Student: The target is a WYL domain-containing protein: MSAKQFTSEELETMYEIVRKYKETASESEEEEYDDSYDEYEETIPPKIISSILKKLAQQLPKEAKEEIDKDFLRQKYHIYNNQVDEKVYSTLKSAFELLNTVEISYFDMDSAEFKKREIDIYYTSARYTIGYCHLRKEMRKFRTSRIASAKITDCIYIIPKNFNKNYF

The starting nanobody, numbered sequentially rather than by an antibody scheme, is: EVQLVESGGGLVKPGGSLRLSCAASGFPIRFFTMAWFRQAPGKEREFVSKIDPDGSTEYADSVKGRFTISRDNAKNSLYLQMNSLRAEDTAVYYCARISHIDDVIRKIWGQGTLVTVSS

Here is the predicted structure of the unmutated complex.
């Protein structure tokens, strides 16, 4: 008799467990070695983890996978997590110094999706970036930690004389 | 302190005109989307019109062609010219400053000014 198929709930739970393991496995890698003087913790090779996640994802309902992945993204970009990608922030500072419009990929907490924006930066710090958003035709205050990528364009802008970051 | 103070409301007959003003203080309006909303008794507050920092305007379908939003950056004031008024335009009209902090829309409101359109 062949093995029974996993239930939808079992597949979701396995996906969550393996995904959580992947999120925490980037710390130190240790080898577990029983019956020796040293204790080593076994680690699962990253390729095996990725393969398991891919195979589980193929068996999950699309909506269930999407919600699980969105919840992990919401945790990563939560307002209490102010980690800024150093390369992204360096690019934002360069665009601001050059007064070039920058294209950003910005995490939208509600939809848990990344949205493309072209912005003219008026002020940037590790916490907030304030600029004119071309799509919405308005000034916006962006959380810098939610900017996942940045690409400088060749478009030049100017900052009006009476701008003050403290308005925002 | 950021403040918005509306004025110019009153009683007007159908087909008449009225001009609303909103005096802003504590910030220069040129950097913000400024808007008019209205709230009729027992109904939710609804969008009327907005003007963006670049001067672009938008109107609710119900007022398009009759209302004109404008601003004067030097006086730091927002205006709504209302023509061809109808009974359904009766409401408290609110001036608003709109900004986006992160992915959240924040509105700062005035106290409102009452417009009554009655025969």
């Amino acid at each position: 008799m062949s093995a029974k198929q996993f239930t939808s709930e079992e597949l979701e739970t396995m996906y969550e467990i393996v995904r959580k393991y992947k999120e925490t496995a980037s710390e130190s890698e240790e080898e577990e070695y029983d019956d020796s003087y040293d204790e080593y913790e076994e680690t699962i090779p990253p390729k095996i983890i990725s393969s398991i996640l891919k195979k589980l994802a193929q068996q999950l309902p699309k909506e269930a996978k999407e919600e699980i992945d969105k919840d992990f993204l919401r945790q990563k970009y939560h307002i209490y997590n102010n980690q800024v990608d150093e390369k992204v922030y360096s690019t934002l500072k360069s665009a601001f110094e050059l007064l070039n419009t920058v294209e950003i990929s910005y995490f939208d907490m509600d939809s848990a999706e990344f949205k493309k924006r072209e912005i003219d930066i008026y002020y940037t710090s590790a916490r907030y970036t304030i600029g004119y958003c071309h799509l919405r035709k308005e000034m916006r205050k962006f959380r810098t930690s939610r900017i996942a990528s940045a690409k400088i364009t060749d478009c030049i802008y100017i900052i009006p004389k009476n701008f003050n970051k403290n308005y925002f | 302190e950021v403040q918005l103070v509306e004025s110019g409301g009153g009683l007007v007959k159908p087909g008449g005109s009225l001009r609303l003003s909103c005096a802003a203080s504590g910030f220069p309006i040129r950097f913000f989307t400024m808007a008019w909303f209205r709230q009729a008794p027992g109904k939710e507050r609804e969008f009327v019109s907005k003007i963006d920092p670049d001067g672009s305007t938008e109107y609710a379908d119900s007022v398009k062609g009759r209302f004109t939003i404008s601003r004067d950056n030097a006086k730091n004031s927002l205006y709504l010219q209302m023509n061809s008024l109808r009974a359904e335009d009766t409401a408290v009209y609110y001036c608003a400053r709109i900004s986006h902090i992160d992915d959240v829309i924040r509105k700062i409101w005035g106290q409102g000014t009452l417009v009554t359109v009655s025969s």

Every structure and binding effect here is inferred by computation, not measured.

Categorise p.Arg30Ser + p.Phe31His: affinity-enhancing, affinity-reducing or affinity-neutral?

Tutor: Affinity-reducing, by prediction. In the starting design, our incumbent, CDR1 residue Arg30 rests against target Pro160, while Phe31 nestles among target Tyr122, Pro160, Asn162, Phe163 and Phe168. The variant has no reliable pose. Polar histidine may suit that largely hydrophobic patch poorly, but either mutation could be responsible.

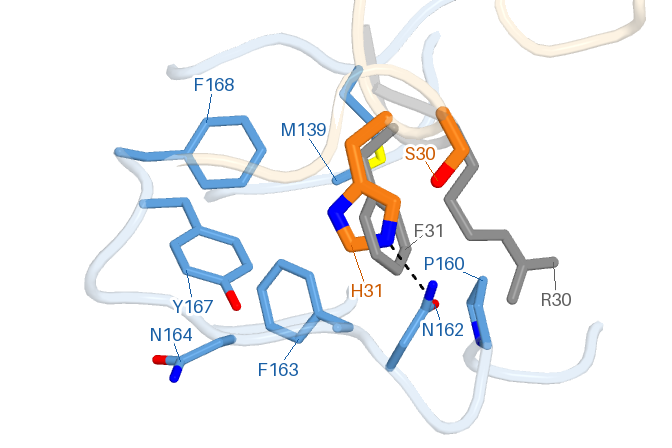
Binder p.Arg30Ser + p.Phe31His near target Pro160, Asn162, Phe163 and Phe168, with old side chains gray, new ones orange and target residues blue. Throughout, dashed lines are the polar contacts of just the one model drawn; some don't hold up in repeat predictions, and the text doesn't count them.

Student: Does p.Arg30Gly + p.Asp102Thr tend to improve or spoil binding?

Tutor: It is predicted to do neither, so the incumbent stays. Gly30 gives up the contact with target Pro160. In CDR3, Asp102 forms salt bridges with target Arg143 and Arg146 and a hydrogen bond with Tyr106. Thr102 loses these, but lies against target Tyr128 and Arg143 and keeps the backbone hydrogen bonds to Arg140 and Lys141, which may matter more than the charge.

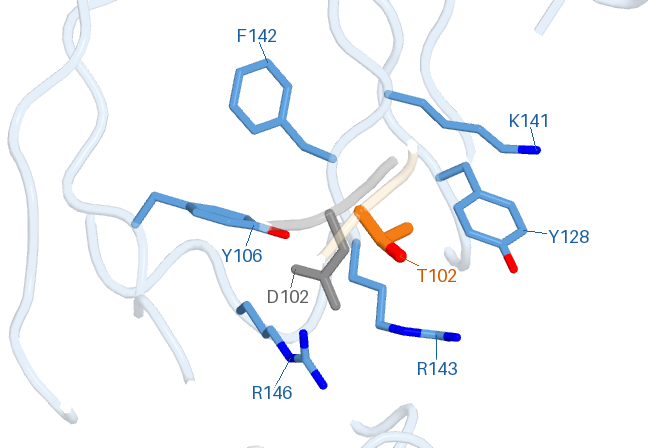
Binder p.Asp102Thr with target Tyr106, Tyr128, Arg143 and Arg146.

Student: Statement: p.Phe31Leu + p.Asp54Thr would impair recognition of the target. True?

Tutor: True, predicted recognition is impaired. The incumbent has Phe31 in the target's aromatic patch and Asp54, in CDR2, against target Lys137; the variant cannot be placed with confidence. Losing the ring, the negative charge or both could explain it.

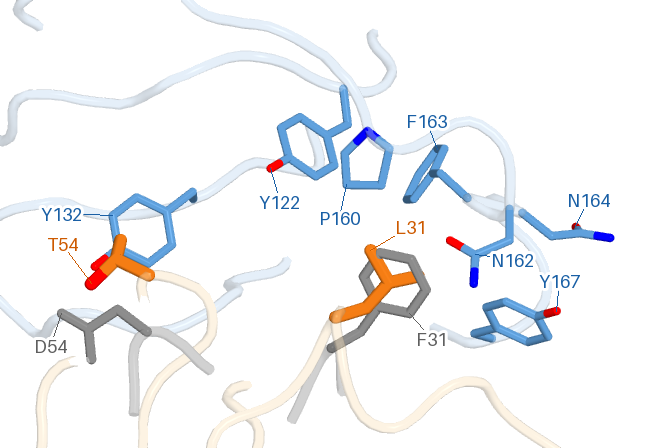
Binder p.Phe31Leu + p.Asp54Thr with target Tyr122, Tyr132, Pro160 and Phe163.

Student: How would you categorise p.His100Tyr + p.Asp103Ile?

Tutor: As affinity-reducing in the model. Binder His100 hydrogen-bonds to target Glu138, touches Arg140 and pairs backbones with Lys141. Binder Asp103 forms a salt bridge with target Arg146 and a hydrogen bond to the Met109 backbone. No dependable pose emerges, perhaps because bulkier, greasier side chains fit this charged surface badly.

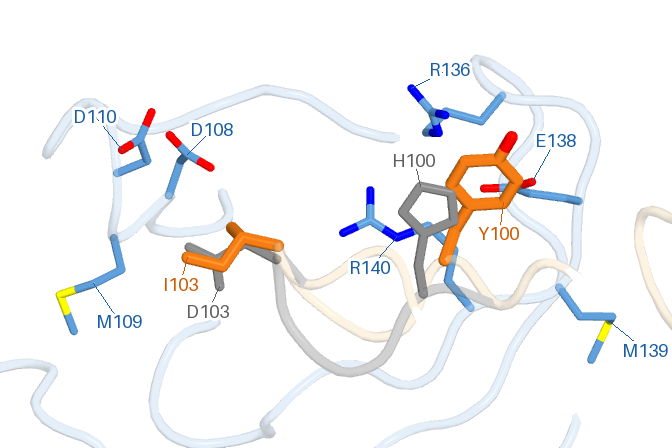
Binder p.His100Tyr + p.Asp103Ile, laid onto the incumbent's pose, with target Met109, Glu138 and Arg140.

Student: Does p.Phe32Val + p.Asp102Val improve or spoil binding?

Tutor: It is expected to spoil it. Binder Phe32 normally meets target Tyr167 and Phe168, and no convincing pose remains. Since position 102 accepts the similarly shaped threonine, losing the Phe32 ring is the likelier cause, though it is not isolated.

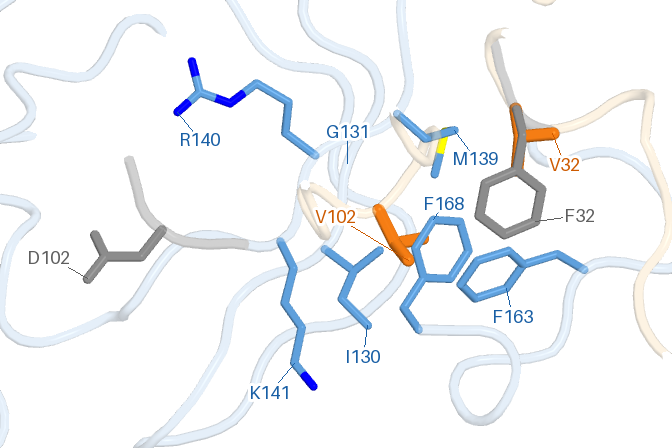
Binder p.Phe32Val + p.Asp102Val, laid onto the incumbent's pose, with target Arg140, Lys141 and Phe168.

Student: Statement: p.His100Tyr alone would impair recognition. True?

Tutor: True, modelled recognition suffers. The pose is again uncertain, so this mutation appears harmful even with binder Asp103 intact. Tyrosine is probably too long to reproduce histidine's hydrogen bond to target Glu138 while the backbone stays paired with Lys141.

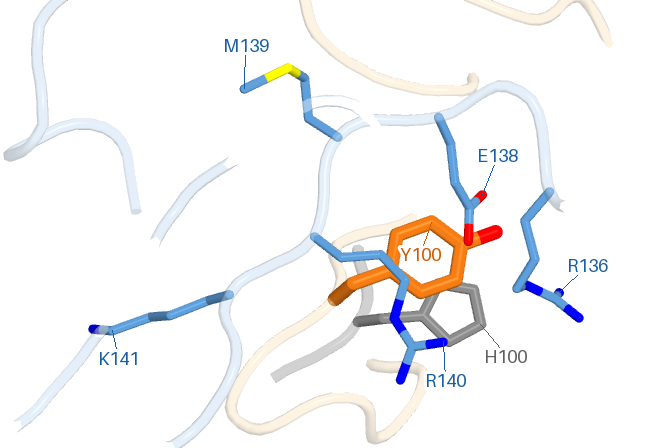
Binder p.His100Tyr, laid onto the incumbent's pose, with target Glu138, Arg140 and Lys141.

Student: Which category fits p.Ile101Glu?

Tutor: Affinity-reducing, as computed. Binder Ile101 leans on target Lys141. Glutamate might seem a natural partner for lysine, yet the variant finds no trustworthy pose. This position probably needs nonpolar contact with the lysine's hydrocarbon stem.

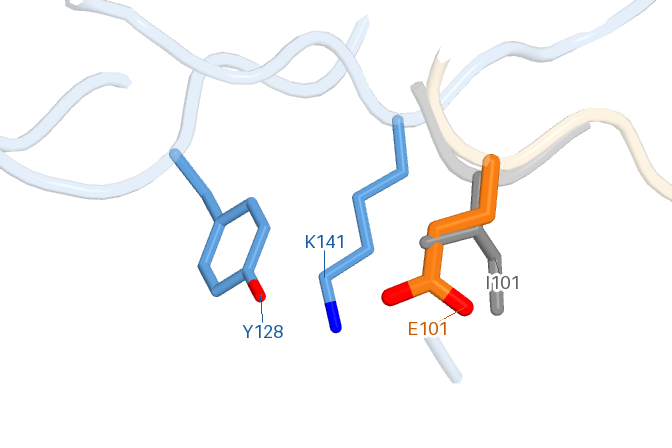
Binder p.Ile101Glu with target Tyr128 and Lys141.

Student: Would p.Thr33Glu + p.Asp102Trp improve or spoil binding?

Tutor: The prediction is that it spoils it, leaving the pose unresolved. Binder Thr33 hydrogen-bonds to target Glu138, so a glutamate there could be repelled. Tryptophan also removes the charge behind Asp102's salt bridges, and this pair cannot separate the two effects.

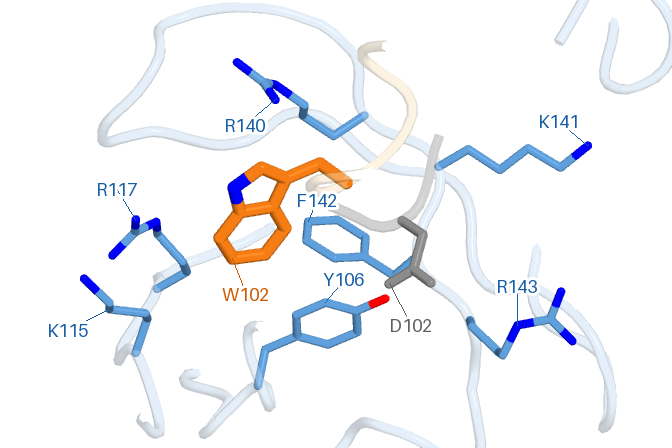
Binder p.Asp102Trp with target Tyr106, Arg140, Lys141 and Arg143.

Student: Statement: p.Arg30Gln + p.Asp52Leu would impair recognition. True?

Tutor: Not true; predicted recognition improves greatly, and this variant becomes the incumbent. Gln30 trades contact with target Pro160 for a hydrogen bond to Asn162. In CDR2, Leu52 still lies against target Lys137 but no longer puts a negative charge beside Glu138. Binder Asp54 loses its contact with that lysine. The new bond and the relieved repulsion may both contribute.

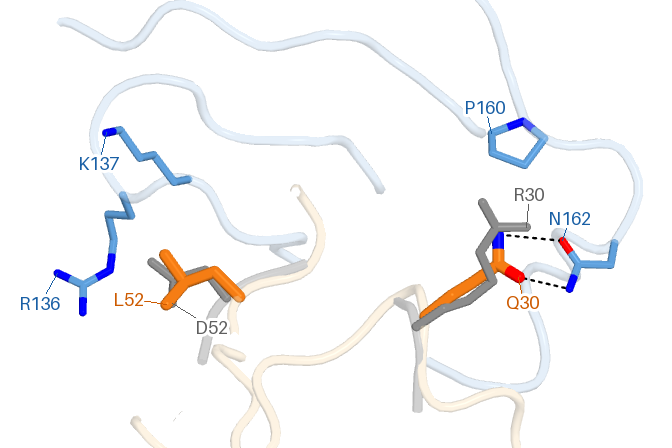
Binder p.Arg30Gln + p.Asp52Leu with target Lys137, Pro160 and Asn162.

Student: Categorise p.Ile101Leu.

Tutor: Affinity-neutral in the model, so it is not carried forward. Leu101 keeps the contact with target Lys141 and also reaches Phe168, while binder Asp54 regains target Lys137. However, hydrogen bonds from binder Asp102 and Asp103 to target Arg140 and Met109 disappear. The gains and losses seem to cancel.

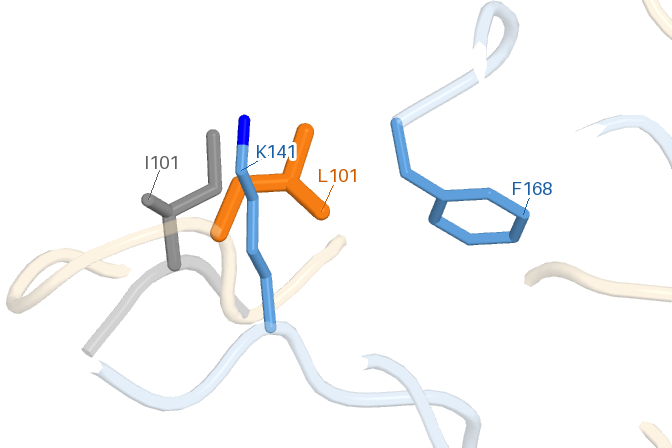
Binder p.Ile101Leu with target Lys141 and Phe168.

Student: Does p.Phe31Trp tend to improve or spoil binding?

Tutor: It tends to spoil predicted binding. Trp31 occupies the same patch and also touches target Met139, but the hydrogen bonds from binder Gln30 to target Asn162 and from binder Asp102 to target Tyr106 are lost, as is binder Phe27's contact with target Tyr167. The larger ring may nudge the rest of the interface out of place.

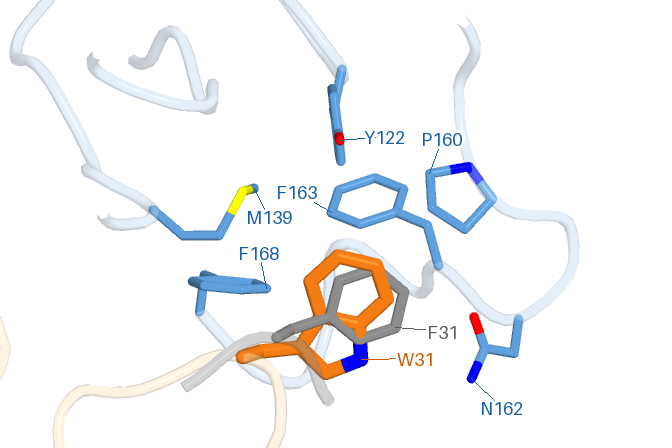
Binder p.Phe31Trp with target Tyr122, Met139, Asn162 and Phe168.

Student: Statement: p.Pro53Val would impair recognition. True?

Tutor: Not true; computed recognition is far better, making this the new incumbent. Pro53 touches only target Glu138. Val53 keeps that contact, adds Tyr132 and forms a backbone hydrogen bond with Lys137, plausibly because valine has the amide hydrogen that proline lacks. Next door, binder Asp54 now makes a salt bridge with target Lys137.

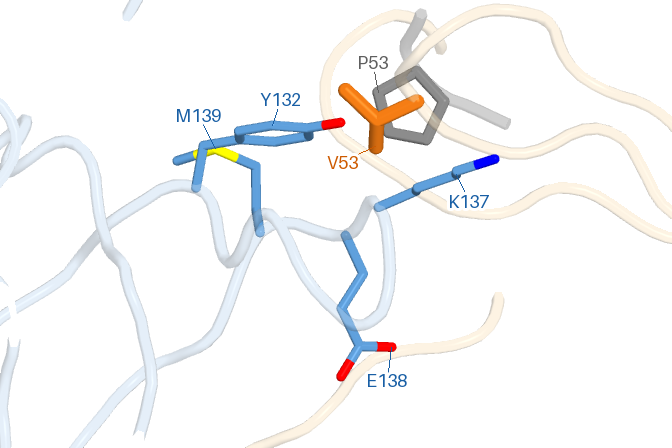
Binder p.Pro53Val with target Tyr132, Lys137 and Glu138.

Student: Into which category does p.Asp54Ile fall?

Tutor: Strongly affinity-reducing, by prediction. Ile54 still touches target Lys137 but cannot form the salt bridge, and binder Val53 loses its backbone bond to that lysine. Farther away, binder Phe31 parts from target Phe168, and binder Asp102 loses its bond to target Tyr106. The charge pair probably helps hold CDR2 in position.

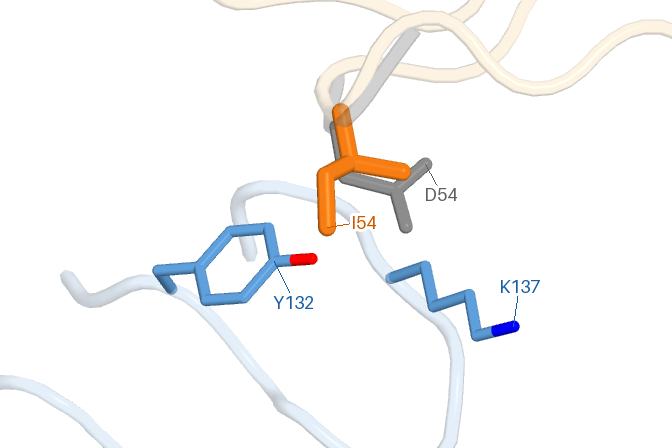
Binder p.Asp54Ile with target Tyr132 and Lys137.

Student: And does p.Asp54Gly improve or spoil binding?

Tutor: It is modelled to spoil it. Gly54 only grazes target Tyr132 and Lys137, and the salt bridge is again gone. Binder Ser56 picks up a hydrogen bond to that lysine, which may help explain why glycine costs less than isoleucine.

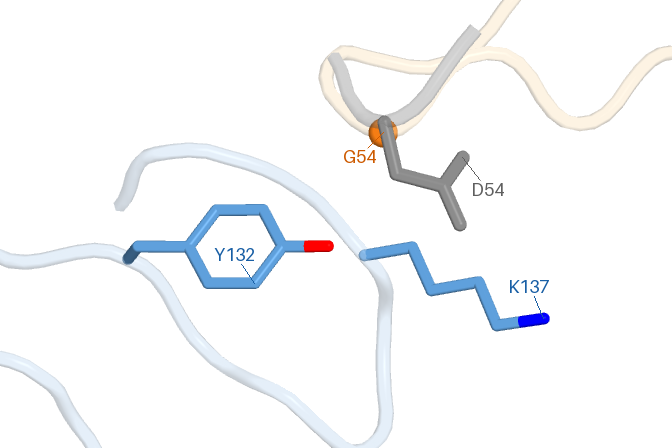
Binder p.Asp54Gly with target Tyr132 and Lys137.

Student: Statement: p.Asp102Trp alone would impair recognition. True?

Tutor: Not true; predicted recognition stays steady, and the incumbent keeps Asp102. Tryptophan exchanges the salt bridges and the bond to target Tyr106 for packing against Tyr128, Lys141, Phe142 and Arg143, with the backbone bonds preserved. That points to p.Thr33Glu as the trouble in the earlier pair, although the background sequence differs.

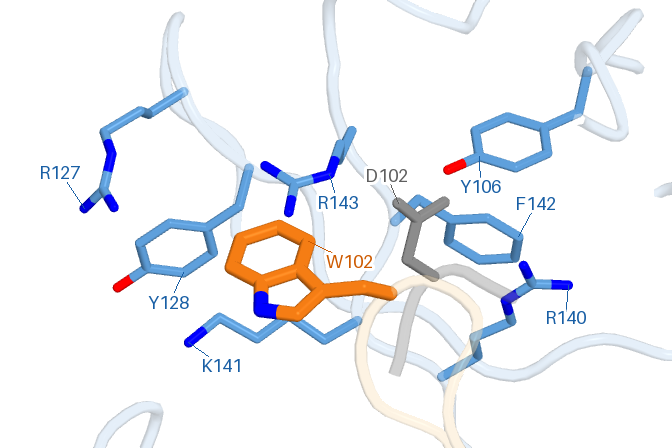
Binder p.Asp102Trp with target Tyr128, Lys141, Phe142 and Arg143.

Student: Categorise p.Asp103Lys.

Tutor: Affinity-reducing, as computed. The salt bridge with target Arg146 gives way to bridges with Asp108 and Asp110, while binder His100 loses its packing against target Arg136 and Glu138. That loss may matter, but binder Phe27 and Thr33 regain contacts, so the contacts do not fully explain the result.

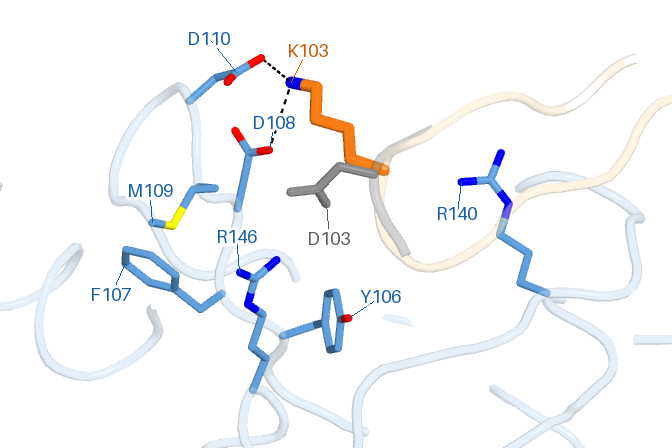
Binder p.Asp103Lys with target Asp108, Asp110 and Arg146.

Student: Which design ranks best overall?

Tutor: The one carrying p.Arg30Gln + p.Asp52Leu + p.Pro53Val, predicted to bind far better than the start and with a confident pose: EVQLVESGGGLVKPGGSLRLSCAASGFPIQFFTMAWFRQAPGKEREFVSKILVDGSTEYADSVKGRFTISRDNAKNSLYLQMNSLRAEDTAVYYCARISHIDDVIRKIWGQGTLVTVSS

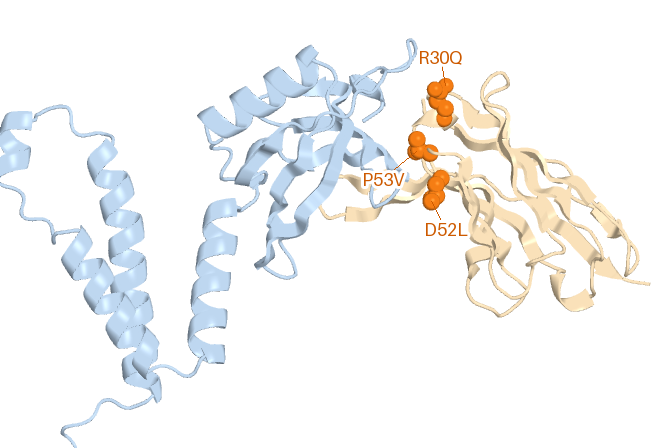
The final complex, with the target pale blue, the binder pale orange and the side chains that differ from the start as orange spheres.

Student: What does this target want from a binder?

Tutor: In CDR1, the predictions favor phenylalanines at 31 and 32 against the target's aromatic patch around Phe168. In CDR2, they favor Val53, with its backbone bonded to target Lys137, and Asp54, paired with that lysine's charge. Polar Gln30 and uncharged Leu52 are favored as a pair.

In CDR3, they favor His100 beside target Glu138, an aliphatic residue at 101 and Asp103 facing target Arg146. Binder position 102 accepts quite different side chains where its backbone bonds to the target strand survive.

They argue against larger rings at binder positions 31 and 100, glutamate at 101, lysine at 103, removing the charge at 54 and, more tentatively, acids at 33 or 52 near target Glu138.